Engineer: The site we want to cover is awkward chemistry. It is a helical surface with a greasy middle of Trp, Met, Phe, Ile and Leu, but His, Asn and Thr are scattered through it and a pair of Glu residues sits at one edge. A binder has to bury oil without stranding charge. The target is an amidohydrolase from Gemmataceae, possibly one domain of it, and the binder is a 90-residue helical miniprotein.
Target sequence: MTATPEPLSAAEAVERCNLVLAHAWMIRTFLKHADDVQEVPEMLEVPRLLFDTIRAVEPARERGDYAEYLRRLRGKLSKIRKVSEMFSREFRNYSVHTNFEMAALSLQGVVKHLEAIFAHPIEYPPAPTDPPPTDTAPTDAASESQDS
Starting binder: SSEERREAARELAEAVAEGDLEKIKEIAKSLDKKFLQALLALFMAIGLIALGIEYTEEEARRILERIREEYPEEISEESIDEAIEYIFNR

The two are predicted to dock like this:
């Protein structure tokens, strides 16, 4: 029998990912306000990416769209790993403090745990469809914005 | 006050353990910046140590004491003792 082990439900995978993202939020918040890196744009890419990642998945979690949550988070994982590797190589050029070493190791732990969750098979429910087919293209509310 | 600080630290620890990001953000907003940075440094280390099976109690204590040395007025020795009990005796 070479079938995959029993998969995680999407809800279980989201719950595990969300616990890991609580730690990512703490790392982001610590680094964003740390005096040692406030003038170092490359180091500030770490908290920016973590913050953007958390924001990218939060609405899907709130509406229960766990497949979208996981799809978005998986799409960010390679970049999170790359900034983790960069931070681990370079933070010692800017800080010798133990708390920065802890941030680097904690970020490695975030990557390791997220990769482990996505290495496990995940059972996705059928994609939720919108309500019964009513074309709801807005007629009066054109949202043309300067934000590209 | 040190009693309000201890209560905030316990509430933050509970919110982190539950992954309750909204509660974490709410508690963080109510704290002054220096105390918040001390707590974040401490909780990153506690989380790393609790998740890392390879840390001994002696290694964990050394790490937490080095963090306390960076925030001596914000983190007490009693907080280190409580963190060690949480990690190893829960």
């Amino acid at each position: 029998m070479t079938a995959t082990p029993e998969p995680l439900s999407a809800a279980e995978a989201v719950e595990r990912c969300n616990l890991v993202l609580a730690h990512a939020w703490m790392i982001r918040t610590f680094l964003k306000h740390a005096d040692d890196v406030q003038e170092v744009p490359e180091m500030l890419e770490v908290p920016r990416l973590l913050f953007d990642t958390i924001r990218a998945v939060e609405p899907a979690r709130e509406r229960g769209d766990y497949a979208e949550y996981l799809r978005r988070l998986r799409g960010k994982l390679s970049k999170i790993r790359k900034v983790s590797e960069m931070f681990s190589r370079e933070f010692r050029n800017y800080s010798v403090h133990t708390n920065f070493e802890m941030a680097a190791l904690s970020l490695q732990g975030v990557v390791k745990h997220l990769e482990a969750i996505f290495a496990h098979p995940i059972e996705y429910p059928p994609a939720p469809t919108d309500p019964p087919p009513t074309d709801t293209a807005p007629t009066d509310a054109a949202s043309e914005s300067q934000d590209s | 006050s040190s009693e309000e600080r201890r209560e905030a630290a316990r509430e933050l620890a509970e919110a982190v353990a539950e992954g309750d990001l909204e509660k974490i953000k709410e508690i963080a907003k109510s704290l002054d910046k220096k105390f918040l940075q001390a707590l974040l440094a401490l909780f990153m280390a506690i989380g790393l140590i609790a998740l890392g099976i390879e840390y001994t109690e002696e290694e964990a204590r050394r790490i937490l004491e080095r963090i306390r040395e960076e925030y001596p007025e914000e983190i007490s020795e009693e907080s280190i003792d409580e963190a060690i009990e949480y990690i190893f005796n829960r």

Analyst: One caution first: the structures and the outcomes here all come from computation, so any effect on binding we discuss is a prediction, not a measurement. Each swap is tried on the current lead, which changes only when a step ranks better.

Engineer: Step 1 is L48A, in the middle of binder helix 3. What does the Leu do?

Analyst: Binder Leu48 packs against target Leu105. With Ala there, computed binding goes up by a large margin, and L48A becomes the current lead. The smaller Ala48 touches target Met102, Leu105 and Ser106, while binder Leu51 and Ile67 also gain contacts. Perhaps the smaller side chain lets the two surfaces sit closer.

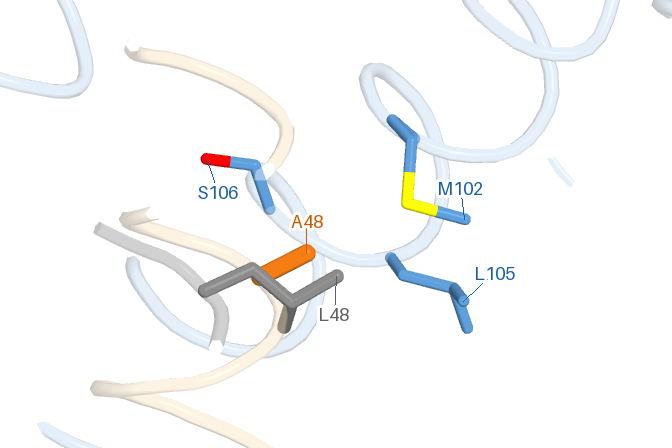
L48A in close-up, with the old side chain gray, the new one orange, and target residues Met102, Leu105 and Ser106 blue. Throughout, dashed lines are the polar contacts of just the one model drawn; a bond that most other predictions lack is treated as absent in the text.

Engineer: Step 2 is Y55S, in a binder loop.

Analyst: Tyr55 only grazes target Leu105. The swap to Ser is predicted to be advantageous, a plain gain, and it is carried forward. Yet Ser55 has no lasting contact with the target, and the one new contact is elsewhere, from binder Met44 to target Asn99. The contacts don't really explain this gain; at most, they suggest that the large aromatic ring is not needed here.

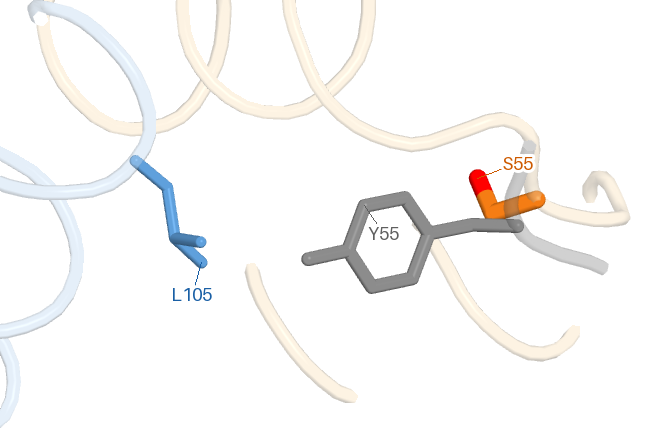
Y55S in close-up, with target residue Leu105.

Engineer: Step 3 is I63M, on binder helix 4. Both side chains are greasy.

Analyst: Ile63 rests on target Met102. The swap is predicted to be tolerated, with no real change, so the current lead stays. Met63 rests on the same target Met102, and exchanging one oily side chain for another of similar size probably alters little.

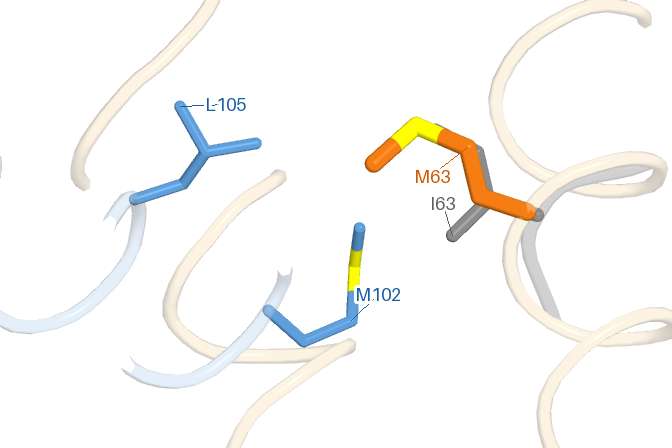
I63M in close-up, with target residues Met102 and Leu105.

Engineer: Step 4 is M44V, one helical turn before position 48. What is Met44 holding?

Analyst: It packs against target Ile27, Phe30, Asn99 and Ala103. With Val, the modelled interface plainly improves, and M44V joins the current lead. Val44 keeps Ile27, Phe30 and Ala103, trades Asn99 for Met26 and Met102, and so sits wholly among nonpolar target residues. Binder Gln37 and Arg66 each lose a contact. A likely reason is that the shorter side chain fits this crowded, oily spot more easily.

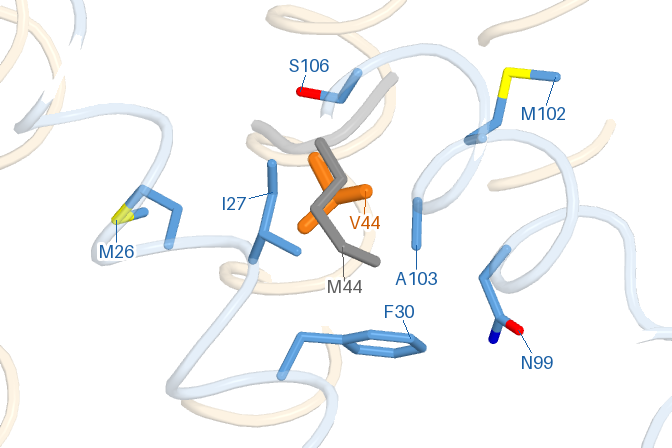
M44V in close-up, with target residues Met26, Ile27, Phe30, Asn99, Met102, Ala103 and Ser106.

Engineer: Step 5 is V16T, near the end of binder helix 1. That adds a hydroxyl at nearly the same size.

Analyst: Val16 touches target His23 and Met26. Predicted affinity neither rises nor falls, and the swap is not kept. Thr16 holds on to His23 but lets go of Met26, which binder Ile24 picks up instead. That exchange may be why the more polar side chain costs nothing visible.

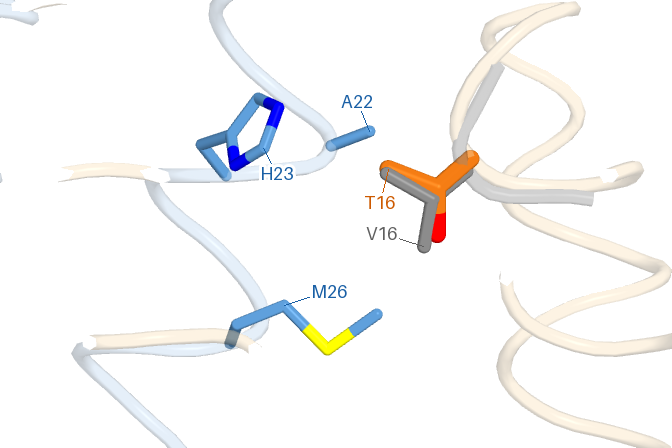
V16T in close-up, with target residues Ala22, His23 and Met26.

Engineer: Step 6 is Y71F, in the loop after helix 4. It removes only a hydroxyl.

Analyst: In the starting model Tyr71 hydrogen-bonds to target Asn99, but in the current lead it merely brushes that residue. The swap ranks level with the lead, which stands. Phe71 brushes Asn99 just as lightly, so the hydroxyl probably has little left to contribute.

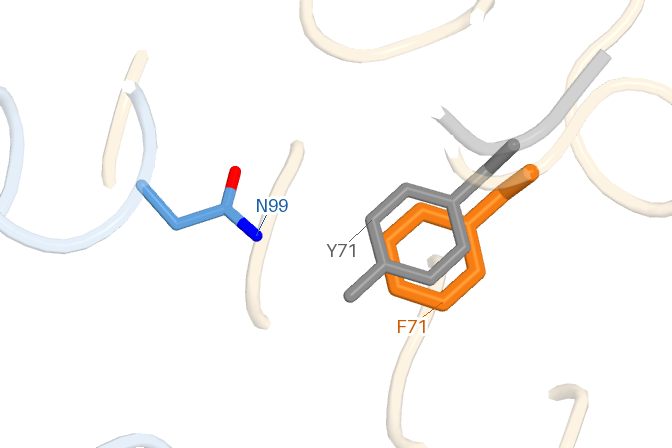
Y71F in close-up, with target residue Asn99.

Engineer: Step 7 is A41M, on helix 3. A much longer side chain replaces a methyl group.

Analyst: Ala41 sits against target Phe30. Computed binding holds steady, and Ala stays. Met41 does reach further, adding target Asn99 and Met102, and binder Tyr86 now hydrogen-bonds to target His23. Against that, binder Val16, Leu21 and Val44 each drop a contact. The gains and losses may simply offset one another.

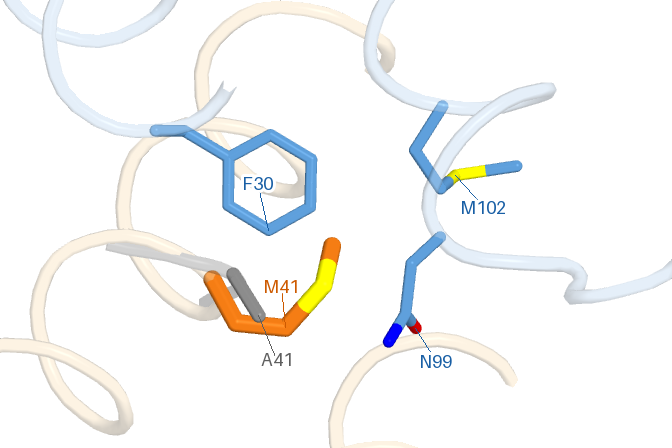
A41M in close-up, with target residues Phe30, Asn99 and Met102.

Engineer: Step 8 makes two swaps together: I24K on helix 2 and V44L on helix 3.

Analyst: Ile24 packs against target Ala22 and Trp25; Val44 packs against Met26, Ile27, Phe30, Met102 and Ala103. The pair is predicted to be badly damaging, and it is dropped. Lys24 keeps only Trp25, Leu44 loses Met26, and the backbone hydrogen bond from binder Gly19 to target Asn18 disappears. A charge placed in oily surroundings is a plausible culprit, but the two swaps are never separated, so neither can be blamed alone.

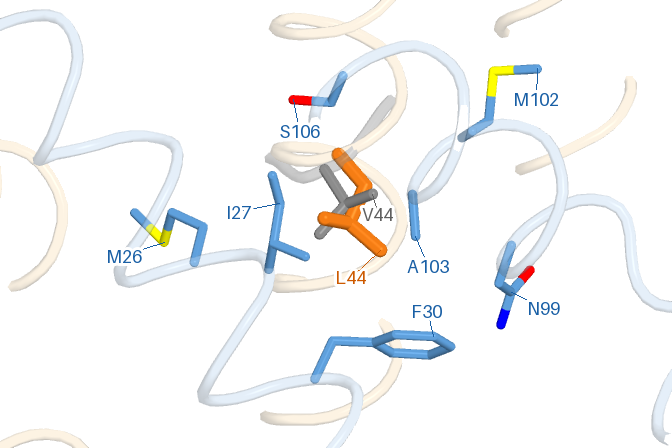
V44L in close-up, with target residues Met26, Ile27, Phe30, Asn99, Met102, Ala103 and Ser106.

Engineer: Step 9 returns to position 41 with A41L.

Analyst: Again the starting point is Ala41 against target Phe30. The result ranks neither better nor worse, so Ala remains. Leu41 adds target Asn99, while binder Val44, Ile63 and Ile67 each give up a contact. As with Met, extra bulk here seems to buy local contact at the expense of neighbors.

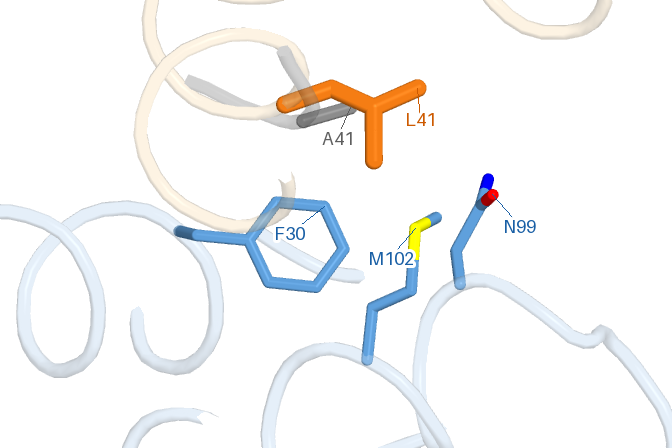
A41L in close-up, with target residues Phe30, Asn99 and Met102.

Engineer: Step 10 is E22R, at the start of helix 2. It reverses the charge near the target's acidic edge.

Analyst: In the starting model Glu22 lies close to target Glu58 and Glu62, like charge facing like, though in the current lead it has no lasting contact. The swap is tolerated in the predictions and changes nothing measurable in rank, so Glu stays. Arg22 does form a salt bridge with target Glu62. Opposite charges explain the bridge; perhaps it is too exposed to add much.

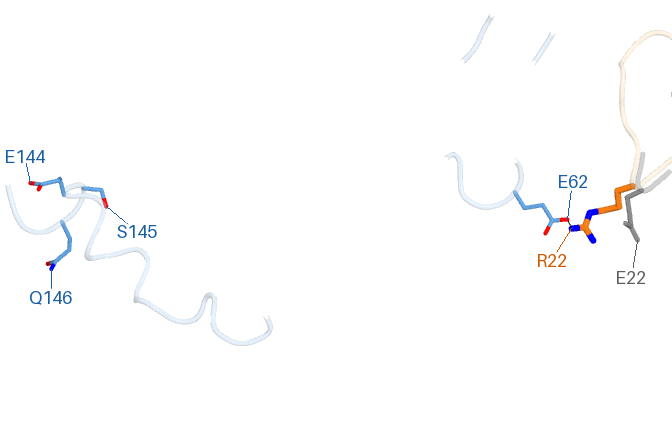
E22R in close-up, with target residues Glu62, Glu144, Ser145 and Gln146.

Engineer: Step 11 is another pair, V44M with A48L. Both positions go back to their starting residues.

Analyst: Val44 touches target Met26, Ile27, Phe30, Met102 and Ala103, and Ala48 touches Met102, Leu105 and Ser106. Together the swaps make the modelled interface deteriorate sharply, and they are rejected. Met44 loses Met26 and Met102, though its backbone gains a hydrogen bond to target Ser106; Leu48 is left with Leu105 alone. This agrees with steps 1 and 4, where the smaller residue wins at each position by itself. Too much bulk along this face is the likely reason, though this step cannot divide the harm between the two.

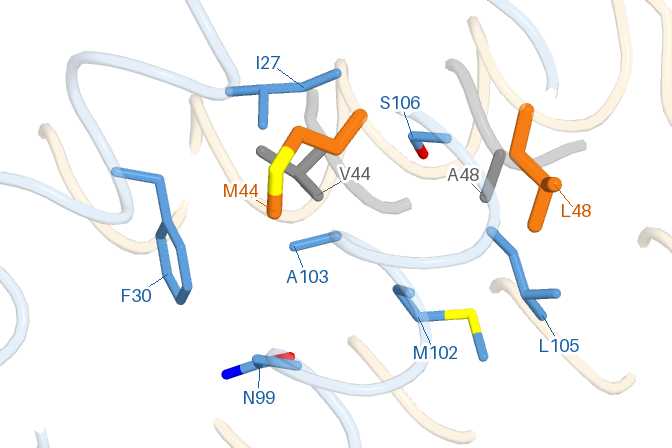
V44M and A48L in close-up, with target residues Ile27, Phe30, Asn99, Met102, Ala103, Leu105 and Ser106.

Engineer: Step 12 tries position 22 again, with E22V. Now the charge is gone altogether.

Analyst: Glu22 still has no lasting contact in the current lead. Predicted affinity stays where it is, and so does the lead. Val22 makes no lasting contact either. Acidic, basic and nonpolar side chains all rank alike here, which suggests the position carries little weight.

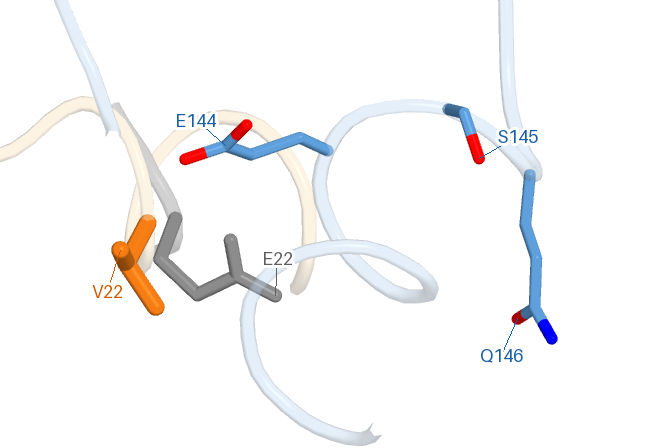
E22V in close-up, with target residues Glu144, Ser145 and Gln146.

Engineer: Step 13 is L51N, near the end of helix 3. A polar amide replaces an oily side chain.

Analyst: Leu51 packs against target His23, Gly109, Val110 and His113, and its backbone hydrogen-bonds to His113. Surprisingly, the swap makes no clear difference to computed binding; Leu is retained. Asn51 keeps only the packing on His113. Elsewhere, binder Gln37 regains a hydrogen bond to the backbone of target Phe30, and Arg66 regains Thr98. Those may compensate, but the contacts alone don't settle it.

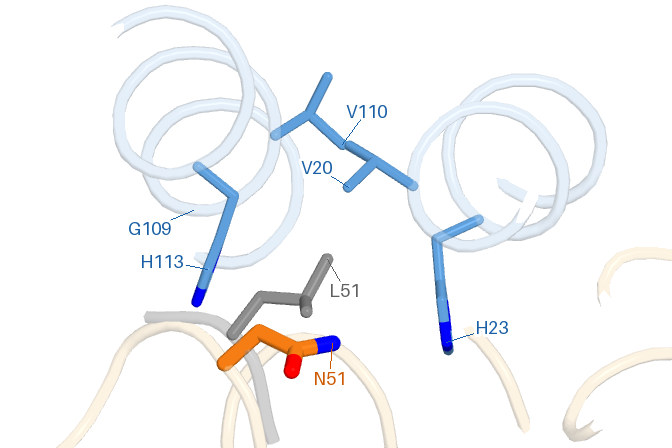
L51N in close-up, with target residues Val20, His23, Gly109, Val110 and His113.

Engineer: Step 14 pairs E18K, at the end of helix 1, with A28L on helix 2.

Analyst: Glu18 scarcely meets target Leu19, and Ala28 packs against target Trp25. The pair ranks better, a plain gain, and both swaps enter the current lead. Lys18 meets Leu19 no more firmly than before, while Leu28 leaves Trp25 for target Met26 and Thr29. Binder Val16, Ile24 and Leu40 each lose a contact. The larger oily side chain at 28 offers the more visible explanation, but the swaps arrive together, so the credit stays shared.

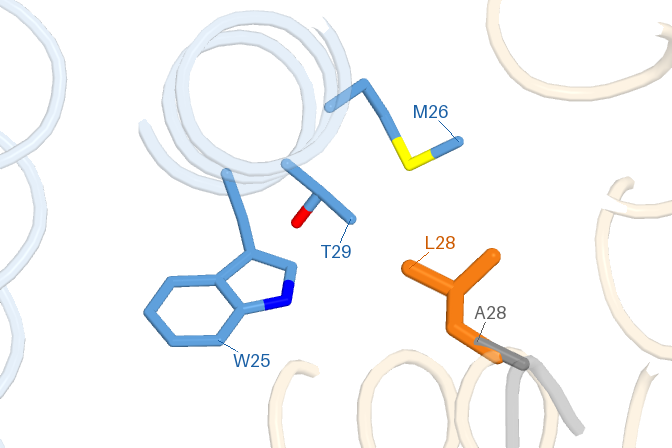
A28L in close-up, with target residues Trp25, Met26 and Thr29.

Engineer: Step 15 is L21V, on helix 2. It trims the side chain slightly.

Analyst: Binder Leu21 packs against target Leu21, Ala22 and Trp25. The trim is predicted to be neutral, and the lead keeps its Leu. Val21 touches the same three target residues, so the lost bulk is apparently not critical.

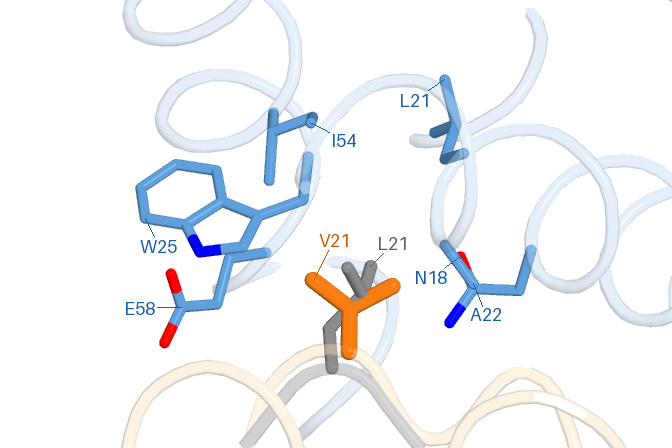
L21V in close-up, with target residues Asn18, Leu21, Ala22, Trp25, Ile54 and Glu58.

Engineer: Step 16 combines V44I and G52W, both on helix 3.

Analyst: In this lead Val44 touches target Phe30, Met102 and Ala103, and Gly52 skims Leu105, Gly109 and Lys112. The pair ranks about even with the lead and is not adopted. Ile44 adds Met26 and Ile27, and Trp52 spreads over Leu105, Gln108, Gly109 and Lys112. More contact brings no predicted benefit, and a gain from one swap could be hiding a loss from the other.

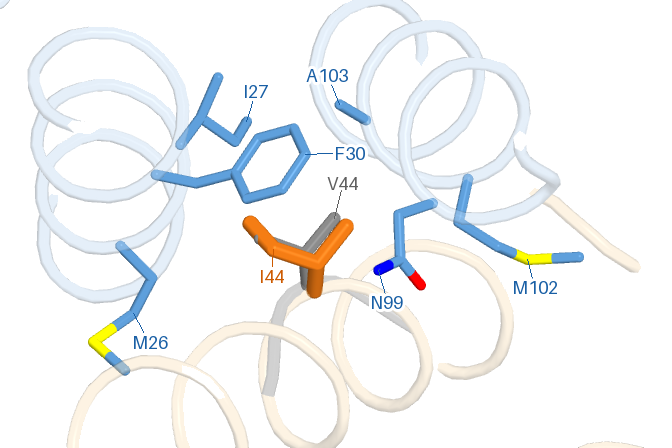
V44I in close-up, with target residues Met26, Ile27, Phe30, Asn99, Met102 and Ala103.

Engineer: So which design stands at the end?

Analyst: The lead from step 14, carrying E18K, A28L, M44V, L48A and Y55S. It ranks far better than the starting design.
Final binder: SSEERREAARELAEAVAKGDLEKIKEILKSLDKKFLQALLALFVAIGAIALGIESTEEEARRILERIREEYPEEISEESIDEAIEYIFNR

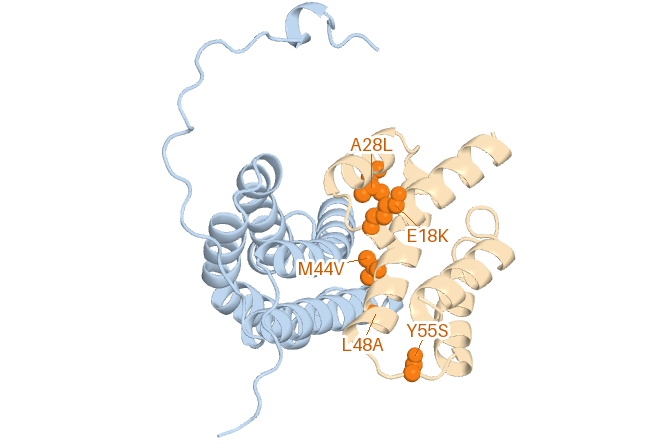
The whole final complex, target pale blue and binder pale orange, with the side chains that differ from the start shown as orange spheres.

Engineer: What does this target want from a binder?

Analyst: The predictions favor a close-fitting helix 3. Position 48 wants a small residue, Ala over Leu. Position 44 wants a compact nonpolar one: Val beats Met, and Ile holds level when paired with G52W. On helix 2, Leu28 suits the oily patch at target Met26 and Thr29, though its gain is shared with E18K. Lys25 is never varied, but its salt bridge to target Glu58 makes sense and is worth keeping. Positions 21, 41 and 51 touch the target yet tolerate the changes tried, and 22 accepts any charge tested. What to avoid is bulk at 44 and 48 together, and, more tentatively, Lys at 24, which fails only alongside V44L. Above all, don't count contacts as gains: several swaps here add them without ranking better.